# A nanobody against a Rieske iron-sulfur subunit

The surface covered by this nanobody lay on the Rieske iron-sulfur subunit of the cytochrome bc1 complex from Nocardioidaceae. It comprised a loop near the target's C-terminus, the chain end itself, nearby strands and a stretch closer to the N-terminus. All structures and binding outcomes described here were computed, and none was measured.

Target sequence: MPAKATRRTVLRGALLTGAVMPVLAACGAEDDTSSPSGESTAGGEVIASTDDVPEGGGLIVEDSEVVITQPKAGTFLGFTSICTHQGCQVAEVADGSINCNCHGSKFSIQDGSVVSGPATAPLAEAPLVVSDKEIILA

Starting nanobody (VHH): QVQLQESGGGLVQAGGSLRLSCAASGSDLSNDAMGWYRQAPGKQREFVAISWLERTNYAGSVKGRFTISRDNAKNTVYLQMNSLEPEDTAVYYCNVYRRFEYYWGQGTQVTVSA

Residues are numbered sequentially along each chain, without an antibody numbering scheme. In the starting model, the binder's CDR2 and CDR3 loops met the target's A124 to P127, while framework residues rested against target S40, T41 and G43. Each variant was made from the best design so far, called the baseline, and compared with it.

## The target loop around E125 and P127

The first variant carried R99K in CDR3, where the arginine used its backbone to hydrogen-bond to target E125. Relative to the baseline, predicted binding was essentially unchanged, and the replacement was not kept. The binder shifted, but lysine made the same bond. This was unsurprising, since the main-chain groups stayed the same when one long, positive side chain replaced another.

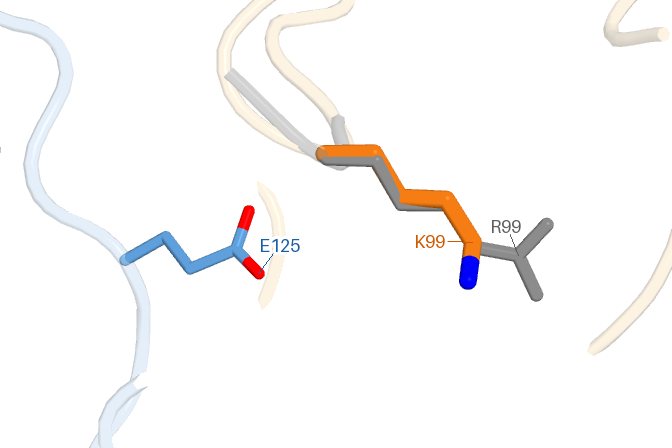
R99K beside target E125, with the old side chain in gray, the new one in orange and target residues in blue. In every panel, a dashed line is a polar contact in that particular model; the description keeps to bonds found in a majority of the models.

F100Y/Y102D altered two aromatic residues of CDR3. Binder F100 lay against target L77, F79, D111 and E125 and made a backbone hydrogen bond to E125, whereas Y102 only grazed target P127, L128 and V129. Upon these replacements, the complex was predicted to form far less readily. The model could not place the binder with confidence, so no new contacts could be read. A hydroxyl near target L77 and F79 might have been hard to accommodate, as might a charge beside target V129, but the two effects could not be separated.

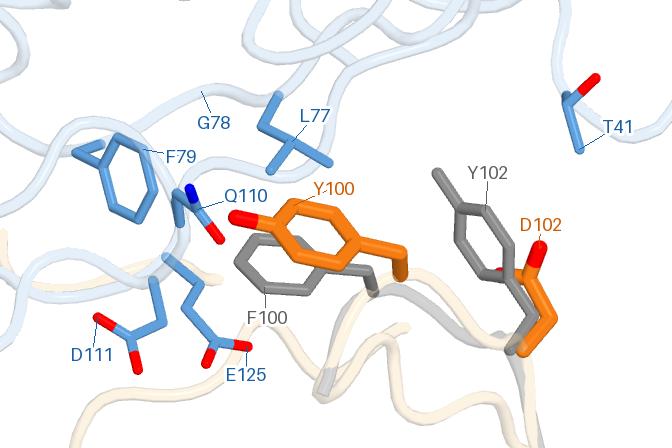
F100Y/Y102D laid onto the earlier design's pose, with target residues including L77, F79, D111 and E125.

I50P put proline into CDR2, in place of an isoleucine that rested on target P127 and A138. The computed effect on binding was strongly unfavorable. Proline touched only A138, and the binder moved. Because proline restricts the backbone and lacks an amide hydrogen, it probably disturbed the segment leading to binder W52, which may have mattered more than the lost contact.

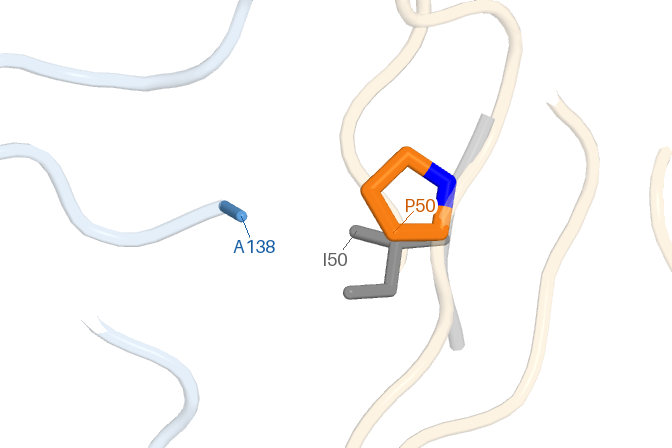
I50P near target A138, with the old binder laid onto the new pose.

W52Y/L53R changed neighboring CDR2 residues. Binder W52 packed against target V66, T80, A124 through P127 and L137, and hydrogen-bonded to the backbone of E125. Binder L53 leaned on target A124. In terms of predicted binding, this was a large step backward. The binder settled in a different pose, with tyrosine reaching only target P127 and A138 and arginine finding no stable partner. Losing the broad tryptophan ring was a plausible cause, although this variant alone could not apportion the blame.

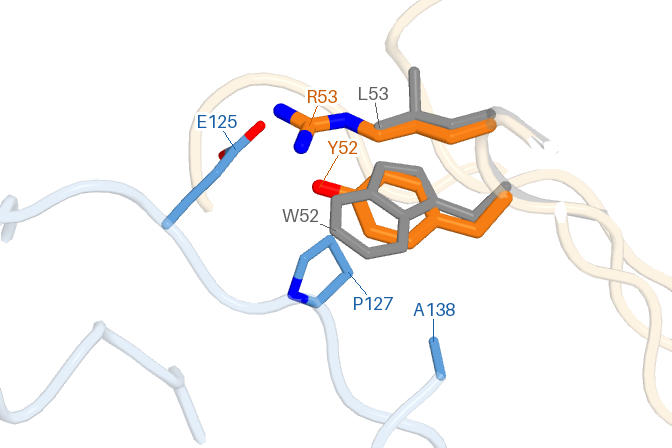
W52Y/L53R with target E125, P127 and A138, the old binder laid onto the new pose.

## CDR3 and the tip of CDR2

Y102F removed the hydroxyl from the binder tyrosine that skimmed target P127, L128 and V129. Modelled binding improved over the baseline, and this variant took its place. With a shift in pose, the phenylalanine packed against target V129. Valine offers a purely nonpolar side chain, and a ring without a hydroxyl could probably approach it at less cost in shed water.

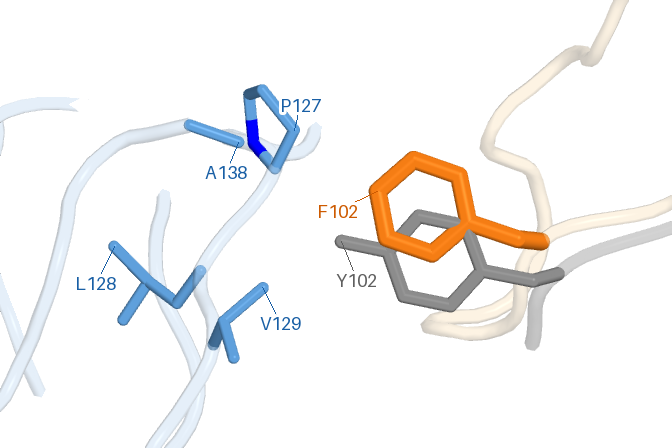
Y102F among target P127, L128, V129 and A138.

R99S shortened the binder arginine whose backbone bonded to target E125, and removed its charge. The complex was predicted to form about as readily as before, so the baseline stayed. The pose shifted, yet serine preserved the backbone bond. Together with the lysine variant, this suggested that neither length nor positive charge mattered much here, despite the nearby glutamate.

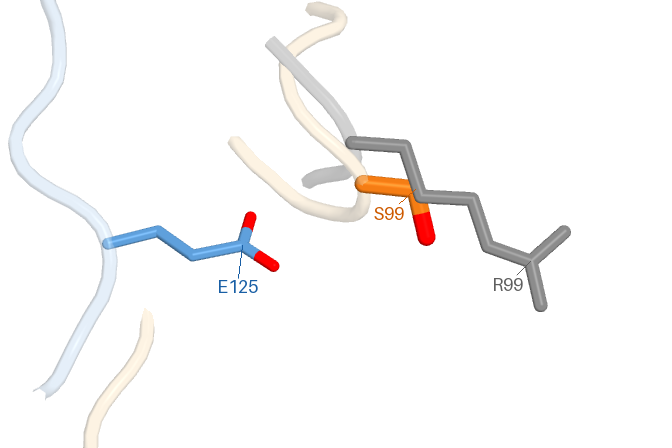
R99S beside target E125, with the old binder laid onto the new pose.

L53N exchanged the binder leucine resting on target A124 for a polar residue of similar size. Its effect on predicted binding was highly unfavorable. Asparagine packed against target T80 and hydrogen-bonded to it, but the binder shifted, and both position 53 and binder W52 lost their packing on A124. The new bond apparently did not repay the lost nonpolar contact. An interfacial hydrogen bond often gains little, because its partners must first give up bonds to water.

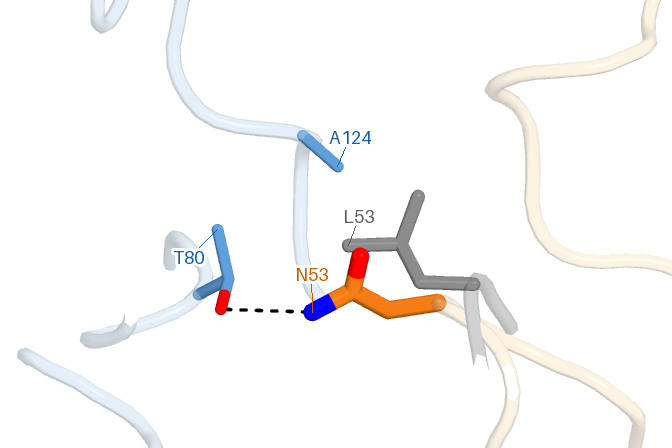
L53N with target T80 and A124, the old binder laid onto the new pose.

## CDR2 and the target's C-terminus

I50E introduced a carboxylate where the binder's isoleucine met target P127 and A138. For modelled binding, it was a major setback. No reliable placement of the binder emerged. The likely difficulty was burying a charge against proline and alanine, whose side chains could do nothing to compensate it.

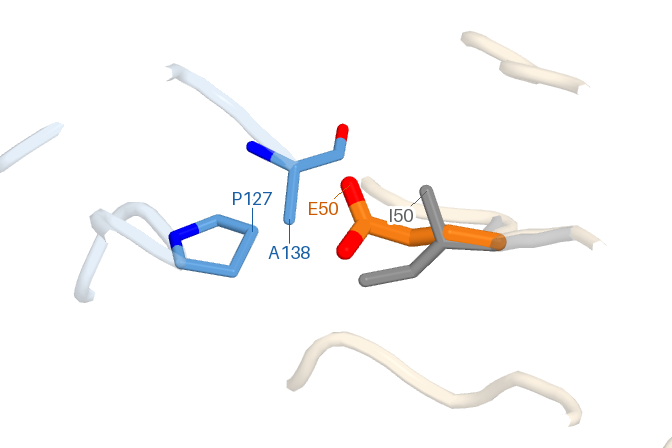
I50E laid onto the earlier design's pose, next to target P127 and A138.

N57D/Y97G combined replacements in CDR2 and CDR3. In this baseline, binder N57 merely brushed target G44, E45, L137 and A138, while Y97 lay along target E125, A126 and P127. Predicted binding deteriorated sharply, and the binder's position was again uncertain. Glycine removed an entire ring from the target loop, and aspartate brought a negative charge near target E45. Either could have been responsible.

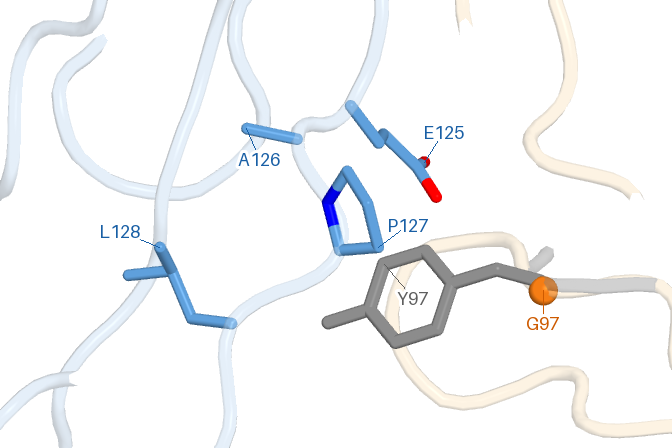
Y97G laid onto the earlier design's pose, with target E125, A126, P127 and L128.

N57L made that same lightly engaged asparagine, near target E45 and L137, nonpolar. The complex was expected to form more readily, and the replacement joined Y102F in the baseline. Leucine packed against target L137. Elsewhere, binder F47 gained contact with target G44, binder W52 with target F79, and binder F102 with target P127. Pairing the leucines probably buried nonpolar surface and helped seat the wider interface.

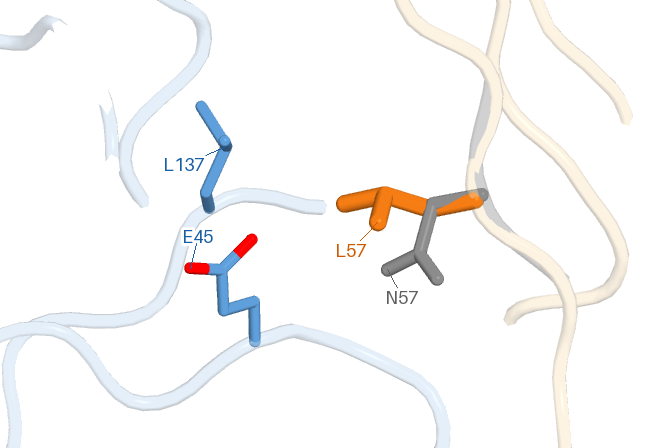
N57L with target E45 and L137, the old binder laid onto the new pose.

W52Y then appeared on its own. The binder's tryptophan now touched target V66, F79, T80, A124 through P127 and L137, and still bonded to the E125 backbone. The computed effect was severely unfavorable for binding. As in the earlier pair, the binder adopted another pose and tyrosine contacted only target P127 and A138. This replacement was therefore sufficient for a large predicted loss without L53R. Tyrosine seemingly could reproduce neither the breadth of the indole ring nor its hydrogen-bonding geometry.

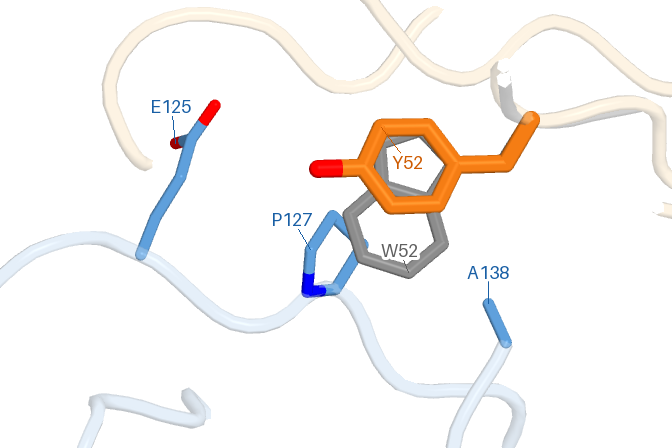
W52Y with target E125, P127 and A138, the old binder laid onto the new pose.

## The flanks near target P36 and E45

I50V/F102W trimmed one binder side chain and enlarged another. I50 had rested on target P127 and A138, and F102 on target P127 and V129. In terms of predicted binding, the pair was an improvement, and both replacements entered the baseline. Valine retained only A138, while tryptophan kept the phenylalanine's partners and extended to target S34, S35 and P36. Binder Y37 also gained packing on target P36, S40 and T41. The larger ring may have helped by bridging two distant stretches of the target chain, but neither replacement was tested alone.

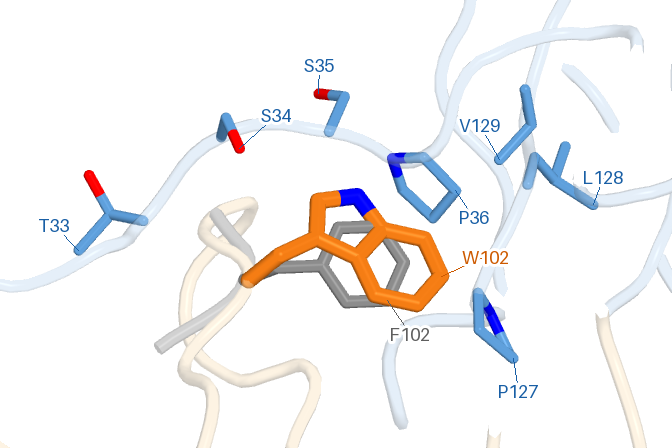
F102W with target T33 to P36 and P127 to V129.

L57Q placed a polar amide where the binder's leucine packed on target L137. Relative to the baseline, modelled binding fell steeply. Glutamine made only glancing contact with target G44 and E45, the pose shifted, and binder Y37 lost its packing on target P36, S40 and T41. This agreed with the earlier asparagine comparison: the position appeared to favor a nonpolar partner for L137.

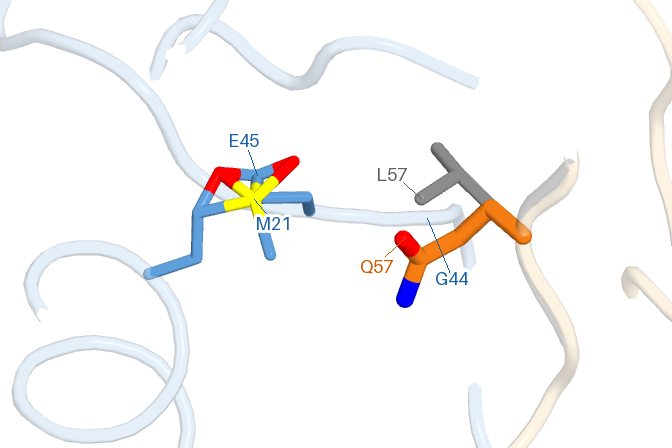
L57Q with target M21, G44 and E45, the old binder laid onto the new pose.

V50I/W102Q restored isoleucine where binder V50 touched target A138, and removed the tryptophan spanning target S34 to P36, P127 and V129. The complex was predicted to form less readily, and the baseline was retained. Isoleucine regained target P127, but glutamine held no lasting contact. In the shifted pose, binder Y37 and R45 met target E39, and binder Q44 met target S40. Meanwhile, binder Y37 lost target P36 and S40, and binder W52 lost target A124. Since isoleucine had served in earlier baselines, the missing ring was the likelier cause, though it was not isolated.

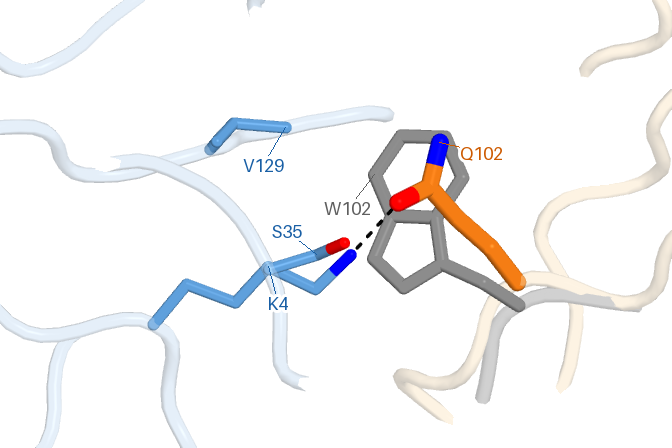
W102Q with target K4, S35 and V129, the old binder laid onto the new pose.

R55Q/Y58V involved two CDR2 residues. Binder R55 formed a salt bridge with target E45, packed on target S64 and bonded to its backbone, while Y58 scarcely reached target G43. The computed effect on binding was about neutral, and the pair was not adopted. Glutamine kept the bond to S64 without the salt bridge, and valine had no consistent contact. As the pose shifted, binder L57 gained packing on target E45. Binder Y37 lost target P36 and its bond to the target A138 backbone, and binder F47 lost a backbone bond to target S40. The contacts did not explain why these losses cost so little.

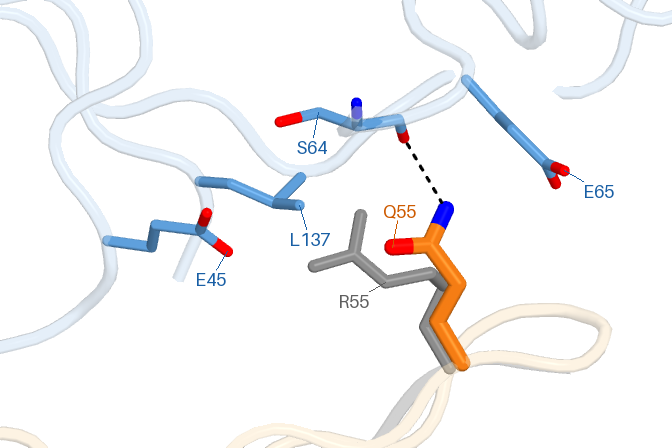
R55Q with target E45, S64, E65 and L137.

## The interface as a whole

The best design carried I50V/N57L/Y102W. Its predicted binding was far better than that of the starting nanobody, and its interface was modelled with confidence.

Final nanobody: QVQLQESGGGLVQAGGSLRLSCAASGSDLSNDAMGWYRQAPGKQREFVAVSWLERTLYAGSVKGRFTISRDNAKNTVYLQMNSLEPEDTAVYYCNVYRRFEWYWGQGTQVTVSA

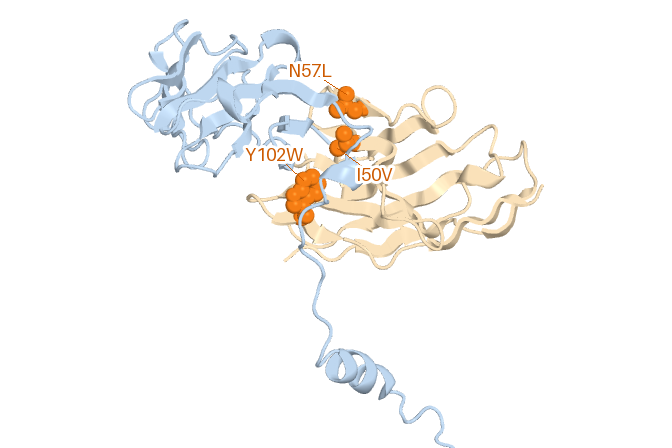
The final complex, with the target in pale blue, the binder in pale orange and side chains differing from the start as orange spheres.

The predictions favored a largely nonpolar grip on the target's A124 to P127 loop and its surroundings. At the center, binder position 52 needed tryptophan, supported by leucine at 53 against target A124. Binder position 50 suited valine or isoleucine near target A138, and 57 favored leucine against target L137. Binder position 102 did best with a large aromatic ring, phenylalanine covering target V129 and tryptophan, alongside V50, also reaching target P36. Binder Y97 and F100 were worth retaining for their packing, although each was changed only as part of a pair.

There was more freedom at binder position 99, which acted through its backbone, and at 55 and 58, which tolerated a joint change. The predictions argued against proline or glutamate at binder position 50, tyrosine at 52, polar amides at 53 and 57, and probably nonaromatic polar residues at 102.